# Mutating a nanobody against ribosomal protein uS15

Target, small ribosomal subunit protein uS15: MPITKEEKQKVIQEFARFPGDTGSTEVQVALLTLRINRLSEHLKVHKKDHHSHRGLLMMVGQRRRLLRYLQREDPERYRALIEKLGIRG

Starting nanobody: QVQLQESGGGLVEAGGSLRLSCLGSGLSSRIGSAGWFRQAPGKEREFVASISFFGDITNYADSVKGRFTISRDNAKNTVYLQMSSLKPEDTAVYYCAGDFPRSPVVWGQGTQVTVSS

The two are predicted to dock like this:
Amino acid sequence: MPITKEEKQKVIQEFARFPGDTGSTEVQVALLTLRINRLSEHLKVHKKDHHSHRGLLMMVGQRRRLLRYLQREDPERYRALIEKLGIRG
Amino acid sequence: QVQLQESGGGLVEAGGSLRLSCLGSGLSSRIGSAGWFRQAPGKEREFVASISFFGDITNYADSVKGRFTISRDNAKNTVYLQMSSLKPEDTAVYYCAGDFPRSPVVWGQGTQVTVSS
């Protein structure tokens, strides 16, 4: 099921660093997490969907790279982000 | 201790162009995600454009789409706003904002843009 515009806007609004921010590391990681979780639920039902599984791995890799960047630049923001999203860094 | 400084404002005729710059300085001064905002007299400050640290994600207010372009040069620690097809309604003080490592979001002092008809 695709991510709706409303779902994206709620995530952006919650994680933005300033009004209108769609590009901060927090916003990017949060949007990736929404997509990763949605695709993970899809794959629990559709275990033979190897195309979507590869897409999941790519998104997890992208999120990891952004998290490592944030961890290096601002460890406290990194910890707050992973705690808020319930993910391991 | 970290600072943002806008430059490039001025008086321009309608239909003209200006390029605003937002320079980051100070200890640990690398600008992360950044944005441009503007405030006309008697109005609230409004969002104009934003850009991610890597420059690959941009966003624009509807009122400026197609006329303004946000960009950045991370080697110069500078964010730009290229304004084209300027209208009198674009007259405002323009501010940049950005995040920085281990710092709250920082705002610049503003630069005046005045568009005459």

The site comprised a target loop, Arg17 to Ser24, and a neighbouring, mostly helical surface bearing Tyr69, Leu70, Glu73, Asp74 and Arg77. The nanobody's framework residues Phe37 and Phe47 lay against the loop, while CDR3 reached both target arginines. Numbering is sequential along each chain and follows no antibody scheme. All structures and binding outcomes here were predicted, not measured.

## Step 1: Ala34Asp, Asn59Val

Introduced into this binder, aspartate in place of Ala34 and valine in place of Asn59 were a predicted setback for binding. Ala34 had grazed target Phe18, and Asn59 had rested on target Thr22. The variant could not be placed reliably, but a charge beside an aromatic ring may have been costly. The starting design was kept.

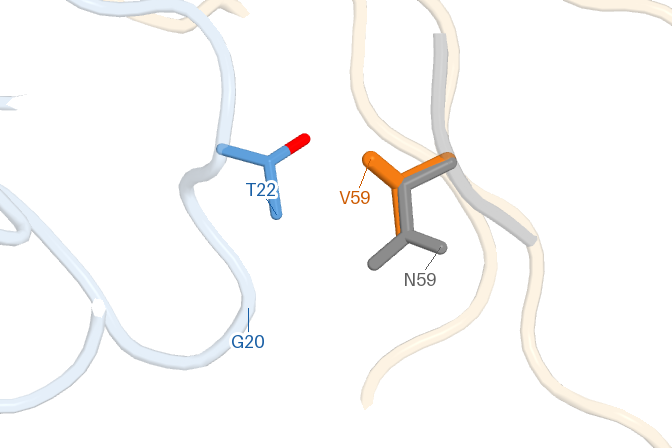
Asn59Val overlaid on the earlier pose near target Gly20 and Thr22, with the old side chain gray, the new orange and the target blue. Dashes in these pictures mark polar contacts in a single prediction; only those that persist from model to model count as bonds in the text.

## Step 2: Phe53Tyr, Asp99Leu, Ser103Asp

Note on tyrosine in place of Phe53, leucine in place of Asp99 and aspartate in place of Ser103: predicted binding went down sharply. Phe53 had leaned on target Tyr69, and Ser103 had brushed target Arg17. Asp99 had formed salt bridges with target Arg17 and Arg77, which leucine cannot do, a plausible cause although no dependable pose emerged.

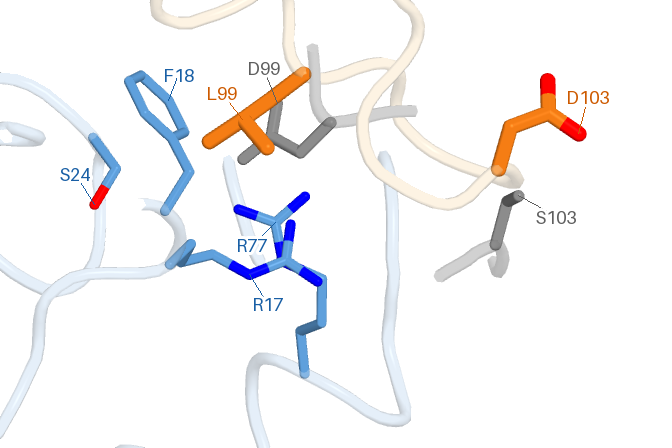
Asp99Leu and Ser103Asp, with target Arg17 and Arg77.

## Step 3: Gly35Trp, Phe54Ile, Asp99Trp

For tryptophan in place of both Gly35 and Asp99, with isoleucine in place of Phe54, the model expected binding to fall steeply. Gly35 had skimmed target Phe18, and Phe54 target Leu66 and Tyr69. The new contacts were uncertain; crowding and the missing negative charge were both candidate explanations.

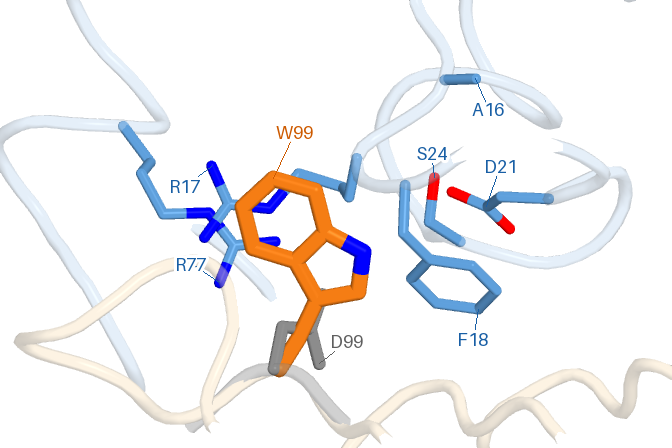
Asp99Trp overlaid on the earlier pose near target Arg17, Phe18 and Arg77.

## Step 4: Arg30Leu, Ser103Gly

Leucine in place of Arg30 and glycine in place of Ser103 were a computed setback for binding. The original residues had only grazed target Glu73 and Arg17, respectively, and the variant had no reliable placement, so contacts did not explain the result.

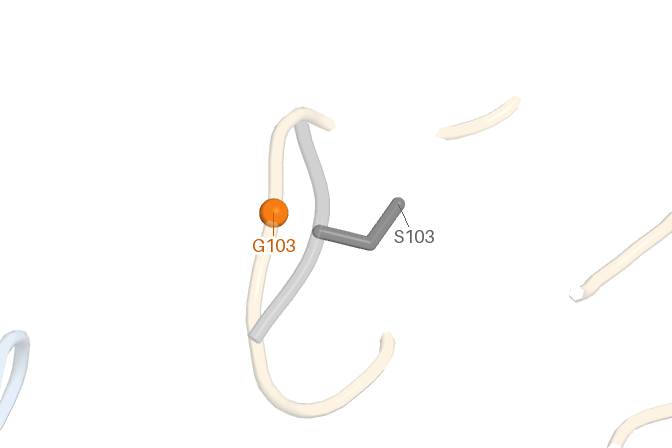
Ser103Gly, with no target residue close enough to be drawn.

## Step 5: Arg30Leu, Phe53Ile, Arg102Thr

With leucine in place of Arg30, isoleucine in place of Phe53 and threonine in place of Arg102, predicted binding went down. Arg102 had bonded to target Asp74 through its own backbone, which threonine could in principle also do. Without a trustworthy pose, altered packing on target Tyr69 and the repeated mutation at binder position 30 remained suspects.

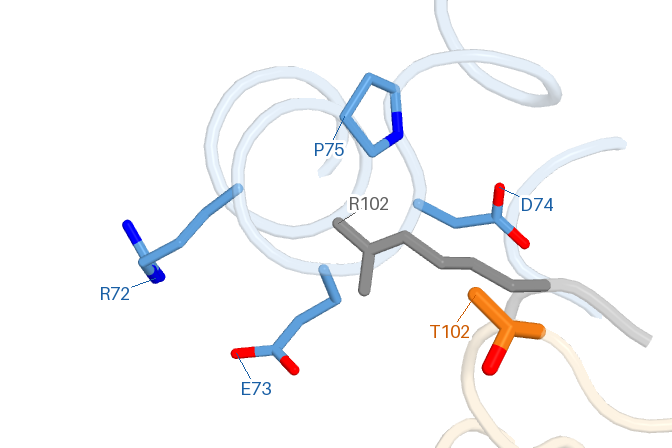
Arg102Thr, with target Glu73 and Asp74.

## Step 6: Ser33Asn, Phe54His, Arg102Ser

For asparagine in place of Ser33, histidine in place of Phe54 and serine in place of Arg102, the model expected binding to fall heavily. Ser33 had hydrogen-bonded to target Asp21 and nestled against target Ser24. Asparagine may have been too large there, but the geometry was unresolved and the other mutations could have contributed.

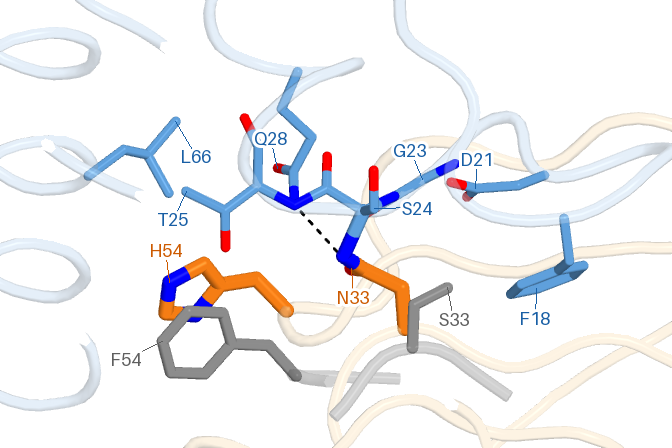
Ser33Asn and Phe54His, with target Asp21, Ser24 and Leu66.

## Step 7: Ser33Ala, Ser50Asn, Ile57Lys

Introduced together, alanine in place of Ser33, asparagine in place of Ser50 and lysine in place of Ile57 were a setback for predicted binding. Ser50 had hydrogen-bonded to the backbone of target Gly20, and Ile57 had lain against target Gln28. Longer side chains may have disturbed that fit, though no firm pose confirmed it.

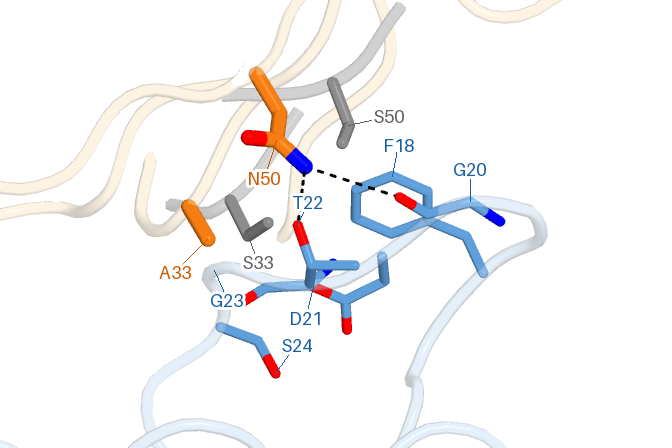
Ser33Ala and Ser50Asn, with target Gly20, Asp21 and Ser24.

## Step 8: Phe100Leu, Pro101Glu

Note on leucine in place of Phe100 and glutamate in place of Pro101: modelled binding went far down. Phe100 had lightly touched target Arg77, and Pro101 target Glu73 and Asp74. The variant's placement was uncertain, but those acids may have repelled glutamate. The starting design remained the best so far.

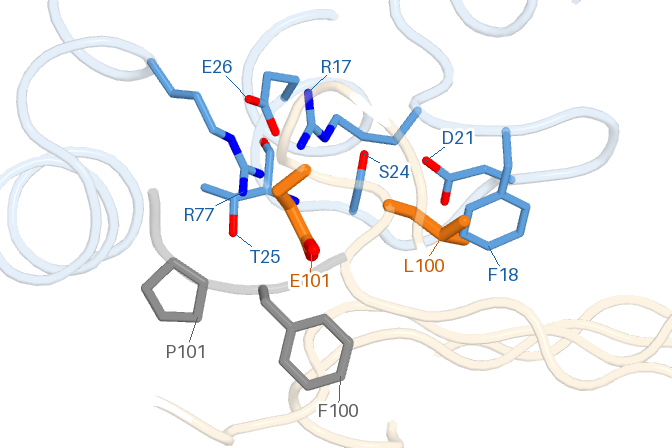
Phe100Leu and Pro101Glu overlaid on the earlier pose near target Arg17, Glu26 and Arg77.

## Step 9: Pro101Tyr, Ser103Arg

For tyrosine in place of Pro101 and arginine in place of Ser103, the model expected binding to rise greatly. Where proline had hardly reached the surface, Tyr101 packed against target Tyr69, Leu70, Glu73, Asp74 and Arg77 and hydrogen-bonded to Tyr69. A broad ring suits such a patch, since even charged side chains offer nonpolar stems. Arg103, like the serine, only brushed target Arg17.

Binder Asp99 and Arg102 gained packing on target Arg17 and Asp74, respectively, while binder Val105 lost its packing on target Phe18. The contacts pointed to tyrosine, although neither mutation was tested alone. Both were carried forward.

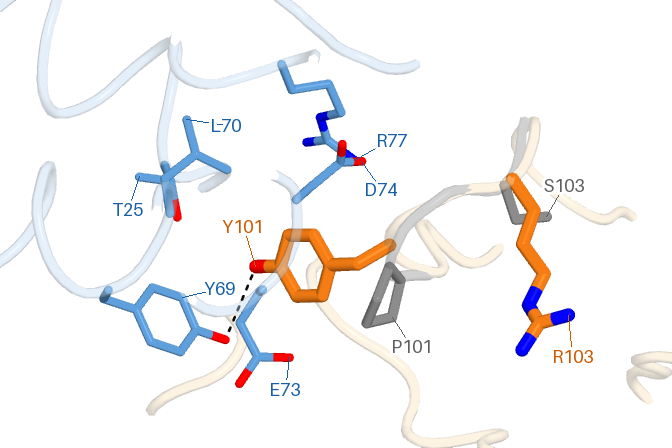
Pro101Tyr and Ser103Arg, with target Tyr69, Leu70, Glu73, Asp74 and Arg77.

## Step 10: Ser33Gly, Tyr101Arg

Introduced into the new best design so far, glycine in place of Ser33 and arginine in place of Tyr101 were a large predicted setback. In that design, Ser33 had bonded to the backbone of target Ser24. No clear pose emerged, but glycine lacks that hydroxyl, and flexible arginine probably replaced the ring poorly.

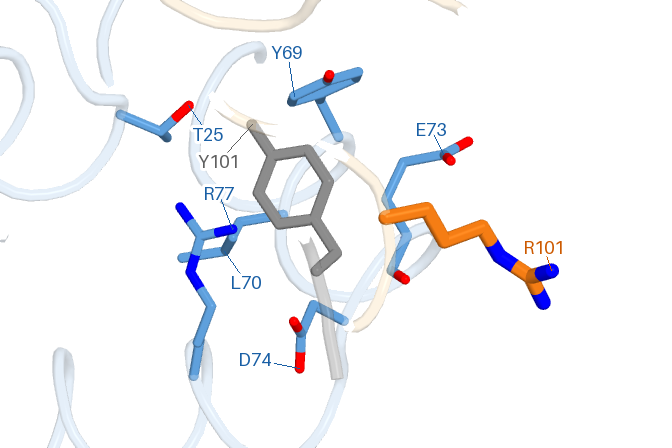
Tyr101Arg, with target Tyr69, Asp74 and Arg77.

## Step 11: Phe53Tyr, Tyr101Asp

With tyrosine in place of Phe53 and aspartate in place of Tyr101, computed binding went down sharply. Phe53 had by then only skimmed target Tyr69. The new contacts were unknown, but trading a well-packed ring for a short acid near target Glu73 and Asp74 seemed the likelier cause.

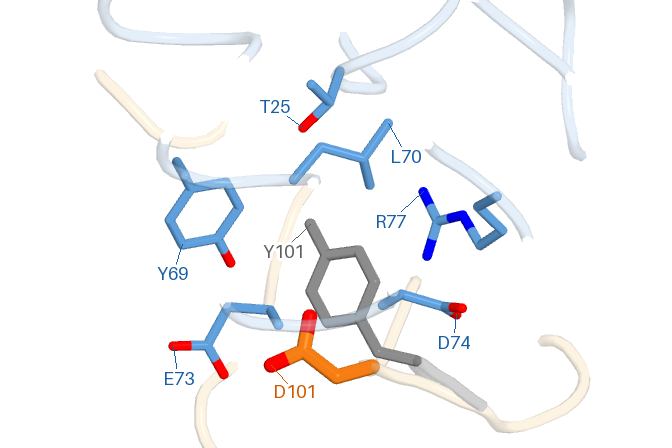
Tyr101Asp, with target Tyr69, Glu73 and Asp74.

## Step 12: Ser52Gly, Asp99Gly

For glycine in place of both Ser52 and Asp99, the model expected binding to fall steeply. The mutations removed the side chains that had met target Gly23 and bridged target Arg17 and Arg77, leaving no credible pose. As in steps 2 and 3, the lost carboxylate was a likely contributor, though never isolated.

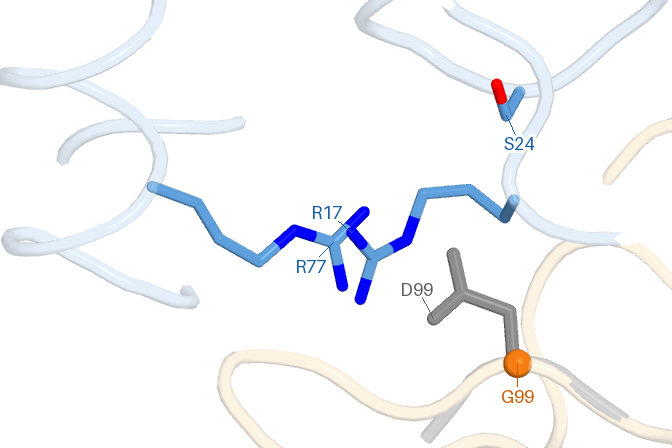
Asp99Gly overlaid on the earlier pose near target Arg17, Ser24 and Arg77.

## Step 13: Gly35Met, Ser52Arg, Val105His

Methionine in place of Gly35, arginine in place of Ser52 and histidine in place of Val105 were a major setback for modelled binding. The originals had sat by target Phe18, Gly23 and Arg17, respectively. Each replacement was larger and may have crowded the target loop, though the arrangement stayed undetermined.

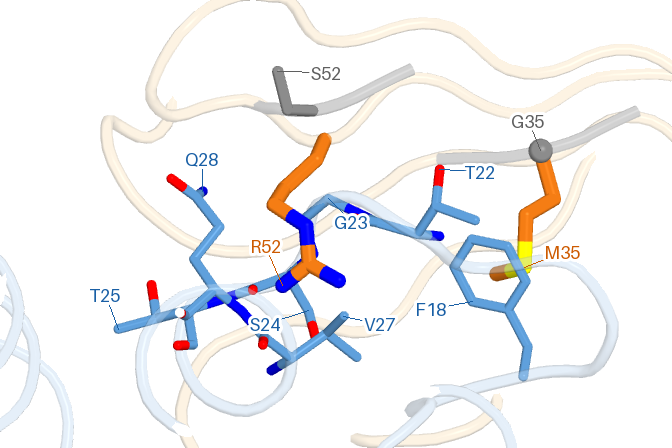
Ser52Arg and Gly35Met overlaid on the earlier pose near target Phe18 and Gly23.

## Step 14: Arg30Lys, Ser52Thr, Tyr101Phe

Note on lysine in place of Arg30, threonine in place of Ser52 and phenylalanine in place of Tyr101: predicted binding went far down. Phenylalanine lacks the hydroxyl available for bonding to target Tyr69, and threonine adds a methyl beside target Gly23. Either might have mattered; no reliable structure distinguished them.

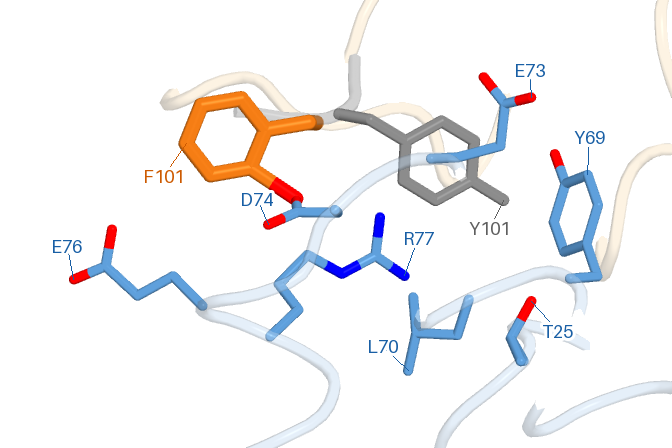
Tyr101Phe, with target Thr25, Tyr69 and Leu70.

## Step 15: Ser33Asn, Tyr101Pro, Arg102Gly

For asparagine in place of Ser33, proline in place of Tyr101 and glycine in place of Arg102, the model expected binding to fall heavily. Arg102 had hydrogen-bonded to target Glu73 and Asp74. The variant could not be positioned with confidence, but restoring proline presumably gave up the ring's packing as well. The step 9 design was kept.

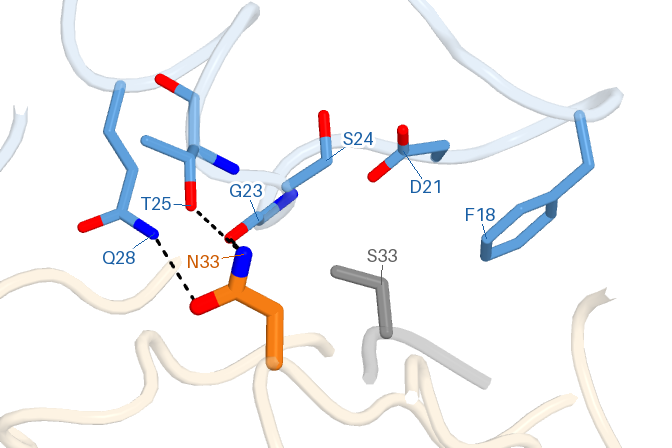
Ser33Asn, with target Phe18, Asp21 and Ser24.

## Step 16: Ser33Ala, Phe53Leu, Thr58Pro

Introduced into this binder, alanine in place of Ser33, leucine in place of Phe53 and proline in place of Thr58 were a predicted improvement for binding. Ala33 gave up the hydrogen bond to target Ser24 but packed against both it and target Phe18. Leu53 settled onto target Tyr69 and formed a backbone-to-backbone hydrogen bond with target Gly23. Thr58 had grazed target Thr22, whereas Pro58 made no lasting contact.

Binder Phe100 gained a bond from its backbone to target Arg77, and binder Ile57 lost packing on target Gly23. CDR2 may have seated better, but no single mutation could be credited. All three were retained.

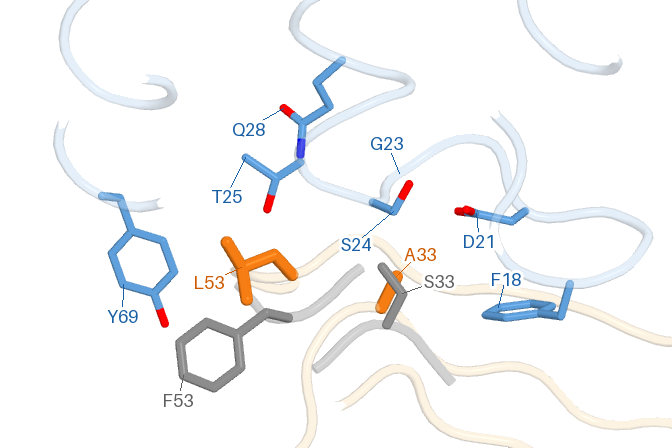
Ser33Ala and Phe53Leu, with target Phe18, Gly23, Ser24 and Tyr69.

## The resulting design and the target's preferences

Best design overall: QVQLQESGGGLVEAGGSLRLSCLGSGLSSRIGAAGWFRQAPGKEREFVASISLFGDIPNYADSVKGRFTISRDNAKNTVYLQMSSLKPEDTAVYYCAGDFYRRPVVWGQGTQVTVSS

With Ala33, Leu53, Pro58, Tyr101 and Arg103, this nanobody was predicted to bind far better than the starting one, although its modelled interface carried only moderate confidence.

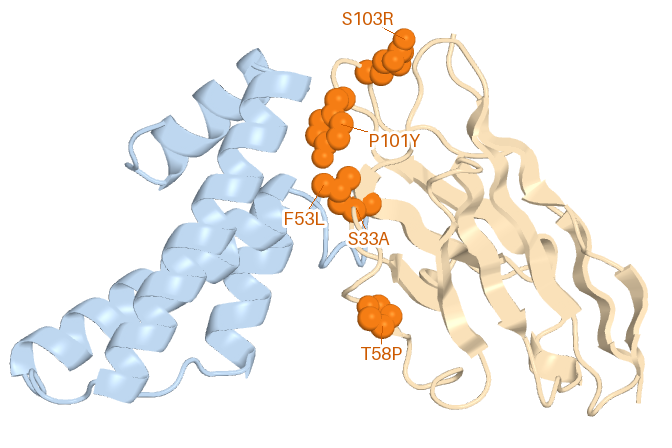
The final complex, with the target pale blue, the binder pale orange and the mutated side chains as orange spheres.

The predictions favored two CDR3 anchors: aspartate at 99, paired with target Arg17 and Arg77, and tyrosine at 101, spread over the patch around target Tyr69 and finally hydrogen-bonded to target Thr25. Binder Arg102 held target Glu73 and Asp74. Against the target loop, the favored binder kept aromatic Phe37 and Phe47 and small residues at 33, 35, 50 and 52, with hydrophobic leucine at 53 reaching target Tyr69.

Because mutations always came in groups, the cautions remained inferences. The predictions disfavored binders that removed the acid at 99, put a charged residue or even phenylalanine at 101, or added bulk at the small positions facing the target loop.